Designing an antibody against coenzyme PQQ synthesis protein D

The target is an archaeal coenzyme PQQ synthesis protein D, or possibly one domain of it. The site considered here spans helices, strands and neighboring loops.

Target sequence: MGEEKRLSKRGWVTQSPEGDLLLVNDKGTAYKVSESVVAVWNIFEDKTVEEVVNEIASQVDVDINELREVVKQLTSQLQEAELLA

Starting antibody Fv: VH: EVQLVQSGAEVKKPGASVKVSCKASGYTFTNDYAHWVRQAPGQGLEWIGGINVDSGSTKYRQKFQGRVTMTADTSTSTVYMELSSLRSEDTAVYYCARESGNYLYLVNEEPEEVWGQGTLVTVSS VL: DVQVTQSPSSLSASVGDRVTITCRSSQSVNLKNLFADLSWYLHKPGKAPQLLIYEASKRASGVPDRFSGSGSGTDFTLTISSLQPEDFATYYCMQERLRRGTFGQGTKVEIK

Predicted starting complex, target first:
Amino acid sequence: MGEEKRLSKRGWVTQSPEGDLLLVNDKGTAYKVSESVVAVWNIFEDKTVEEVVNEIASQVDVDINELREVVKQLTSQLQEAELLA
Amino acid sequence: EVQLVQSGAEVKKPGASVKVSCKASGYTFTNDYAHWVRQAPGQGLEWIGGINVDSGSTKYRQKFQGRVTMTADTSTSTVYMELSSLRSEDTAVYYCARESGNYLYLVNEEPEEVWGQGTLVTVSS
Amino acid sequence: DVQVTQSPSSLSASVGDRVTITCRSSQSVNLKNLFADLSWYLHKPGKAPQLLIYEASKRASGVPDRFSGSGSGTDFTLTISSLQPEDFATYYCMQERLRRGTFGQGTKVEIK
Repeated sequence: MGEEKRLSKRGWVTQSPEGDLLLVNDKGTAYKVSESVVAVWNIFEDKTVEEVVNEIASQVDVDINELREVVKQLTSQLQEAELLA
Repeated sequence: EVQLVQSGAEVKKPGASVKVSCKASGYTFTNDYAHWVRQAPGQGLEWIGGINVDSGSTKYRQKFQGRVTMTADTSTSTVYMELSSLRSEDTAVYYCARESGNYLYLVNEEPEEVWGQGTLVTVSS
Repeated sequence: DVQVTQSPSSLSASVGDRVTITCRSSQSVNLKNLFADLSWYLHKPGKAPQLLIYEASKRASGVPDRFSGSGSGTDFTLTISSLQPEDFATYYCMQERLRRGTFGQGTKVEIK
């Protein structure tokens, strides 16, 4: 049994000149993202993945098991991109 | 130049299984999602299912649940779809597709979707 | 599973015509709905499908300006502003939600 890791967002959100939504990490690397990605990233303020999944599921009508899988994948990518720590 | 190369055409009897491969050529898989689509003669495109290449997690259209298995081998950059208990209605061209780069959730390049050339599977008595 | 219905099932048109194809989903697809996407594809016999539009309105790399997508919620539209000879094909919308895909039945665009 692993410990639940608590994560907080890093970096900031902006737009490209073409209107694309961007998350930029503290090193200045920019990633094009959807509104959904930004919404999830904003929820991460000293939270575990499960807390974030439950918060989203309380507000949006989705299958929680499918949501959890997506949030886990997204979290891993945000951590690799230094947008969560 | 990025390509997905699928295995060759198959002819099968009803009740048999078929396993179609789809190998990335020209680069290593960098997104973690691939999916399979088919088109039977005179029919439209039909989504079969998809696989998260890194975790092995799969999602299948309900009508294929129990008959389809999708797997990935990252060491060979290949994904597979196996369809069992074949019927004549399964005669179709089967396509694999994937998103290149880190398109899944975070993209630092323009997204690109790549398709294999298709694999004809014929199921006949 | 989500149901996706296209209209019309087929149409006849001439080079230079404006063509409009619609797609209706039984479940809402919305930029505010988490992890939902609506895409448009072009498919010709003997060739792999080609992505034209993703996220309802964004053109894929290399797709000409004459193709545009619009819509939200349950109703979406693909417009070809001036049909070219290479555009005679079957067009599909596809809804993806939480990585599950569903194609519409297709719209065949034929030369008149």

Antibody residues are labeled heavy or light and numbered sequentially along each chain; unlabeled residues are the target's. All structures and outcomes are computed, not measured.

1. The starting antibody, our initial working design, receives heavy D32->S + heavy L104->Y + heavy L106->W. It has no reliable placement on the target, so the old contacts are unknown. Following these substitutions, the target is predicted to be bound about as well as before. Placement stays uncertain, and the changes are dropped.

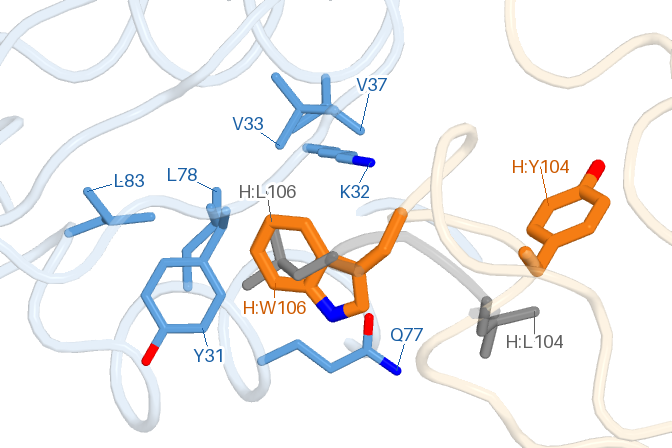
Heavy L106->W + heavy L104->Y near Y31, K32 and L78, with old side chains gray, new ones orange and target residues blue. Each close-up shows one of several predicted models, with close polar atoms joined by dashes; the text counts only contacts that most of the models share.

2. Light F35->D + light R97->Y + light R100->K also replaces residues whose partners are unknown. This variant's affinity is estimated to be lower than the working design's. No dependable structure emerges to explain why.

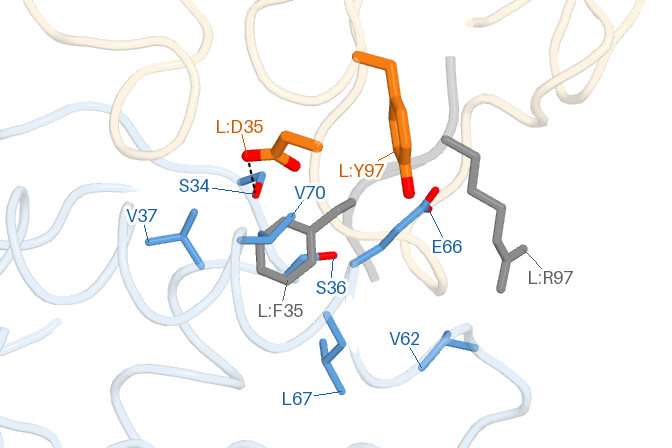
Light F35->D + light R97->Y near S36, V62 and V70.

3. Next comes heavy L104->I + light L98->E + light R99->Y, again without established contacts. After these substitutions, predicted affinity is lower. The complex remains too uncertain to suggest a cause.

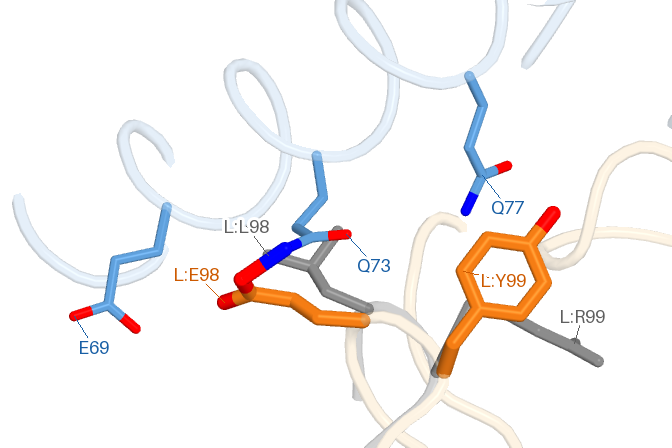
Light L98->E + light R99->Y near E69, Q73 and Q77, with the old binder overlaid on the new pose.

4. Light R99->Y is now made alone, replacing an arginine with no known partner. Following this substitution, the target is expected to be bound far better, and this becomes the working design. The tyrosine rests against V70, a nonpolar helix residue that probably suits a ring better than a charge. In hindsight, one or both companion substitutions in design 3 apparently cancel this benefit.

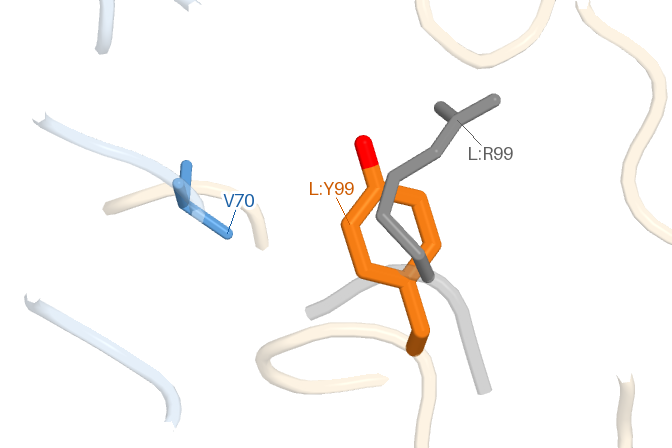
Light R99->Y beside V70.

5. Heavy L104->G removes a CDR-H3 side chain that grazes Q77. The variant's estimated affinity is far below the working design's. Glycine keeps no stable contact, and hydrogen bonds from the backbone of heavy Y103 to Q77 and heavy N108 to K32 disappear, although light R97 gains one to D61. Added flexibility may unsettle the loop.

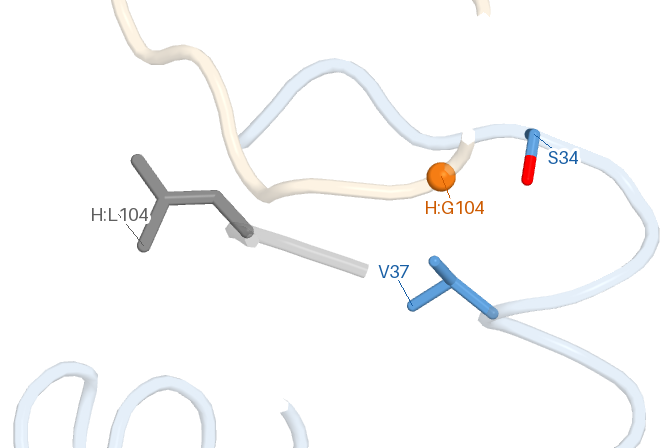
Heavy L104->G near S34 and V37, with the old binder overlaid on the new pose.

6. Light L98->V shortens a CDR-L3 residue nestled among V62, L67 and V70. After the substitution, computed affinity is far lower. The antibody loses its reliable placement, perhaps because valine cannot reach far enough into this hydrophobic patch.

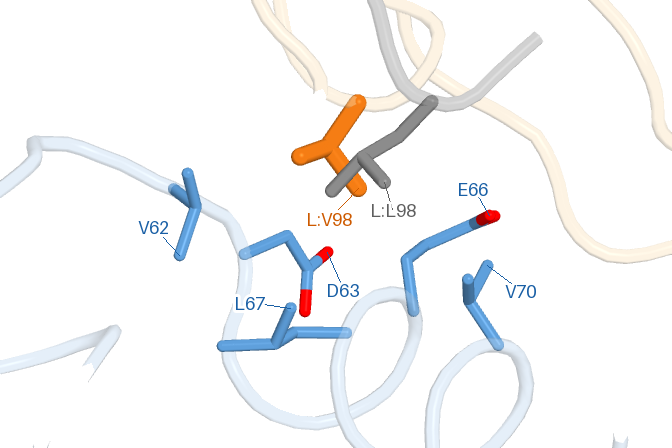
Light L98->V beside V62, L67 and V70.

7. Heavy E109->R reverses the charge of a CDR-H3 residue salt-bridged to K32. Following this change, modelled binding is far weaker. The complex becomes uncertain, plausibly because arginine repels the lysine that glutamate attracts.

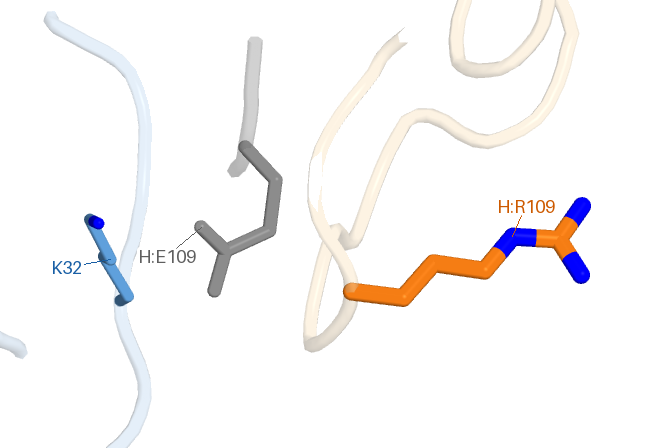
Heavy E109->R near K32, with the variant overlaid on the earlier pose.

8. In heavy S55->T + heavy G101->N + heavy Y103->L, only the tyrosine has a steady contact, a hydrogen bond from its backbone to Q77. The variant's affinity is estimated to be higher, making it the working design. Heavy L103 keeps that bond and meets L74, while the other new residues only brush the target. The pose shifts, settling heavy L104 against Y31, Q77 and L78 as heavy Y105 leaves the helix. Better hydrophobic fit may explain the gain, though no substitution is isolated.

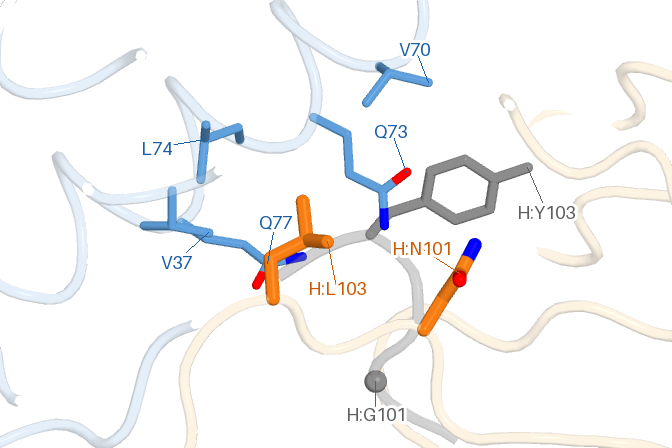
Heavy Y103->L + heavy G101->N near Q73, L74 and Q77, with the old binder overlaid on the new pose.

9. Heavy L103->Y + heavy L104->V + light R97->K alters leucines covering Y31, V33, L74, Q77 and L78, plus an arginine skimming D61 and V62. Afterward, predicted affinity is far lower. Most contacts persist, but valine misses V33 and light Y99 loses a hydrogen bond to Q73. These differences do not clearly explain so large a drop.

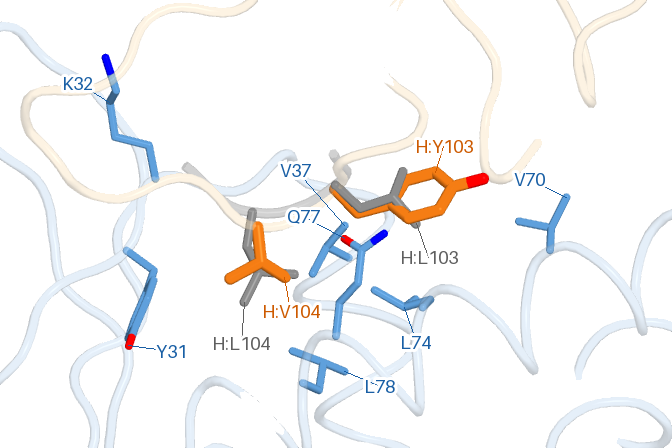
Heavy L104->V + heavy L103->Y near Y31, L74 and Q77.

10. Heavy T55->R + heavy Y105->E + light L31->I replaces residues that respectively graze E69, lie along K32 and graze V60. Following these substitutions, the target is predicted to be bound far worse. Isoleucine gains contact with A39, I56 and V60, and glutamate keeps the backbone pairing with K32. However, heavy V107 loses its hydrogen bond to K32 and light L34 leaves S36, so disturbed neighbors may outweigh the added packing.

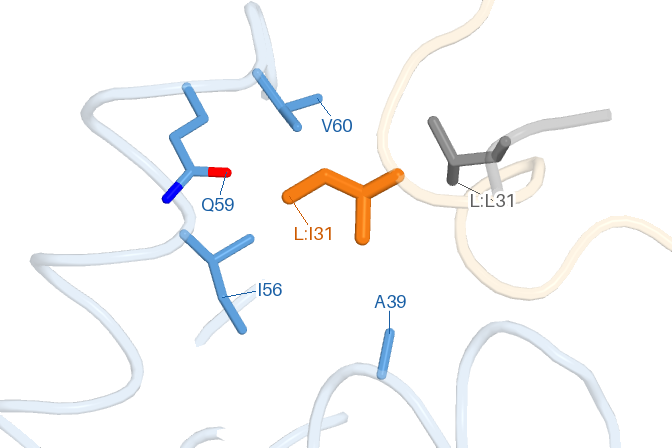
Light L31->I near A39, I56 and V60, with the old binder overlaid on the new pose.

11. In heavy N101->G + light N30->D + light R97->Q, the first residue brushes Q73 and Q77, the second has no stable partner, and the third skims D61 and V62. Estimated affinity is higher, and the variant becomes the working design. The restored glycine's backbone hydrogen-bonds to Q77, and heavy Y33 replaces light Y99 in bonding to Q73. The new light residues make little or no contact. Glycine may allow a closer approach, but cannot be credited alone.

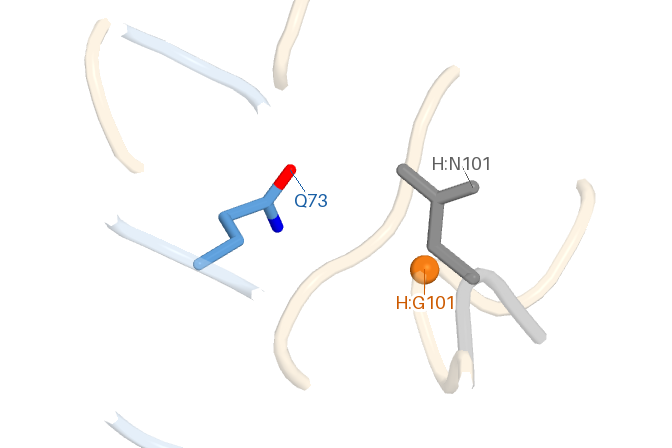
Heavy N101->G near Q73.

12. Heavy L104->V + heavy Y105->A + light K32->L changes the leucine against Y31, Q77 and L78, the tyrosine along the target's K32, and a lysine grazing V60. After these substitutions, computed affinity is far lower. The pose shifts, valine moves to V70, and hydrogen bonds from heavy Y33, heavy N52 and heavy G101 vanish. The smaller side chains probably let CDR-H3 slip.

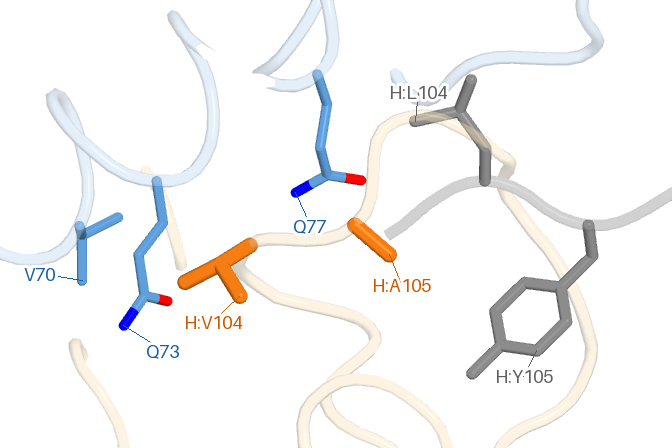
Heavy L104->V + heavy Y105->A near V70, Q73 and Q77, with the old binder overlaid on the new pose.

13. Heavy G101->H + heavy L103->I + light L98->H changes heavy residues engaging Q77 and L74, and the leucine among V62, E66, L67 and V70. Following this, binding is expected to be far weaker. Isoleucine touches more of the target, but heavy H101 loses the Q77 bond and light H98 retains only V70. Histidine may fit the hydrophobic patch poorly, echoing the sensitivity in design 6.

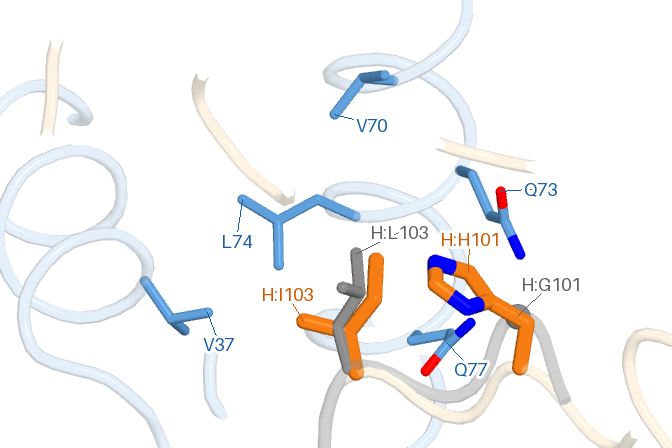
Heavy L103->I + heavy G101->H near V37, L74 and Q77.

14. Heavy Y105->M replaces the residue that leans on K32 and pairs with its backbone. The variant's affinity is estimated to be lower. The backbone bond survives but the packing does not, suggesting that a flat ring supports the lysine better than flexible methionine does.

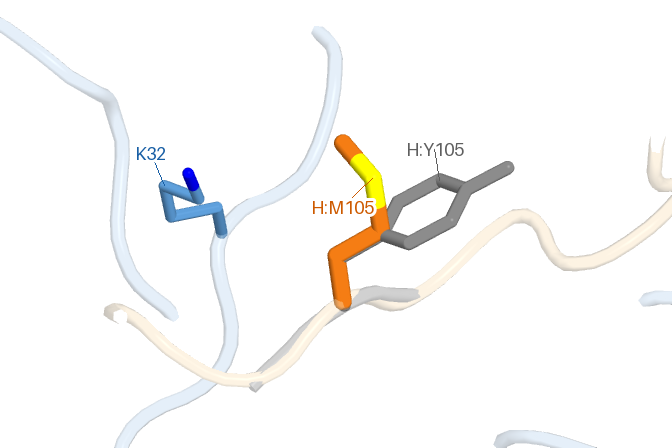
Heavy Y105->M beside K32.

15. Heavy K59->Y + heavy L106->H + light F35->Y alters a lysine salt-bridged to E69, a leucine on Y31, and a phenylalanine against S36, V40 and V70. Afterward, modelled affinity is lower. Histidine keeps Y31, but the salt bridge becomes a hydrogen bond and light Y35 retains only V70. Lost charge pairing and a hydroxyl in nonpolar surroundings could both contribute.

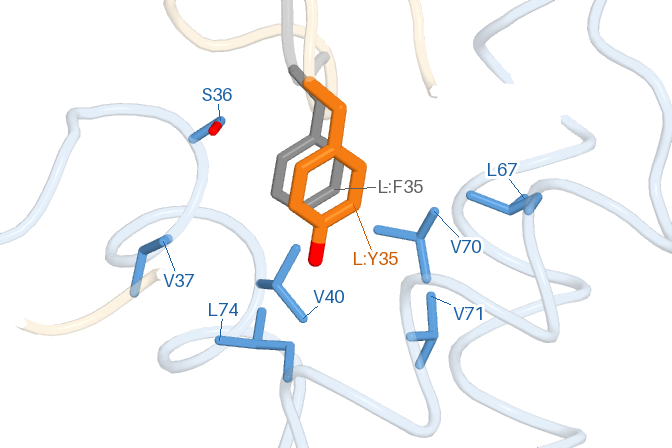
Light F35->Y near S36, V40 and V70.

16. Heavy N52->D + heavy L104->V + light L34->I changes an asparagine hydrogen-bonded to E69, the leucine on Y31, Q77 and L78, and another on S36 and I56. Following these substitutions, the target is predicted to be bound far worse. The pose shifts, the E69 bond disappears, valine merely grazes Q77, and isoleucine trades S36 for V40. Repulsion between aspartate and E69 may compound the poorer CDR-H3 fit.

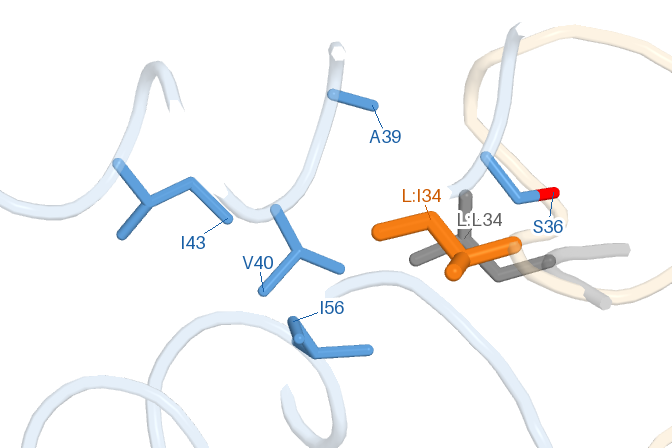
Light L34->I near S36, V40 and I56.

The best overall is design 11, with a confidently modelled interface and far better predicted binding than the start. It carries heavy S55->T + heavy Y103->L + light N30->D + light R97->Q + light R99->Y.

Final sequence: VH: EVQLVQSGAEVKKPGASVKVSCKASGYTFTNDYAHWVRQAPGQGLEWIGGINVDTGSTKYRQKFQGRVTMTADTSTSTVYMELSSLRSEDTAVYYCARESGNLLYLVNEEPEEVWGQGTLVTVSS VL: DVQVTQSPSSLSASVGDRVTITCRSSQSVDLKNLFADLSWYLHKPGKAPQLLIYEASKRASGVPDRFSGSGSGTDFTLTISSLQPEDFATYYCMQEQLYRGTFGQGTKVEIK

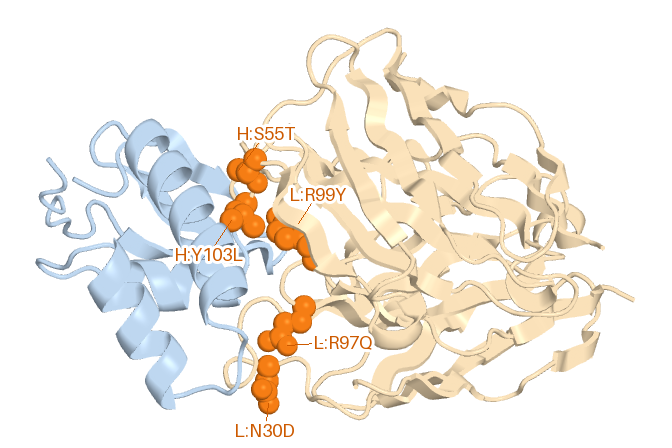
The final complex, with the target pale blue, the antibody pale orange and side chains that differ from the start as orange spheres.

The predictions favor hydrophobic cover around V70: tyrosine at light 99 and leucine at light 98, each supported by a single substitution, and probably phenylalanine at light 35. Across Y31, L74 and L78, they favor leucines at heavy 103 and 104, with heavy G101 and heavy L103 offering their backbones to Q77.

At the polar edges, they favor backbone pairing with K32, a ring at heavy 105, and glutamates at heavy 109 and 110, the latter holding the final salt bridge. Acidic E66 and E69 are met by light R100, heavy K59 and neutral heavy N52, while heavy Y33 bonds to Q73. The predictions argue against shortening the central leucines, placing like charges together, and adding contacts at the expense of existing hydrogen bonds.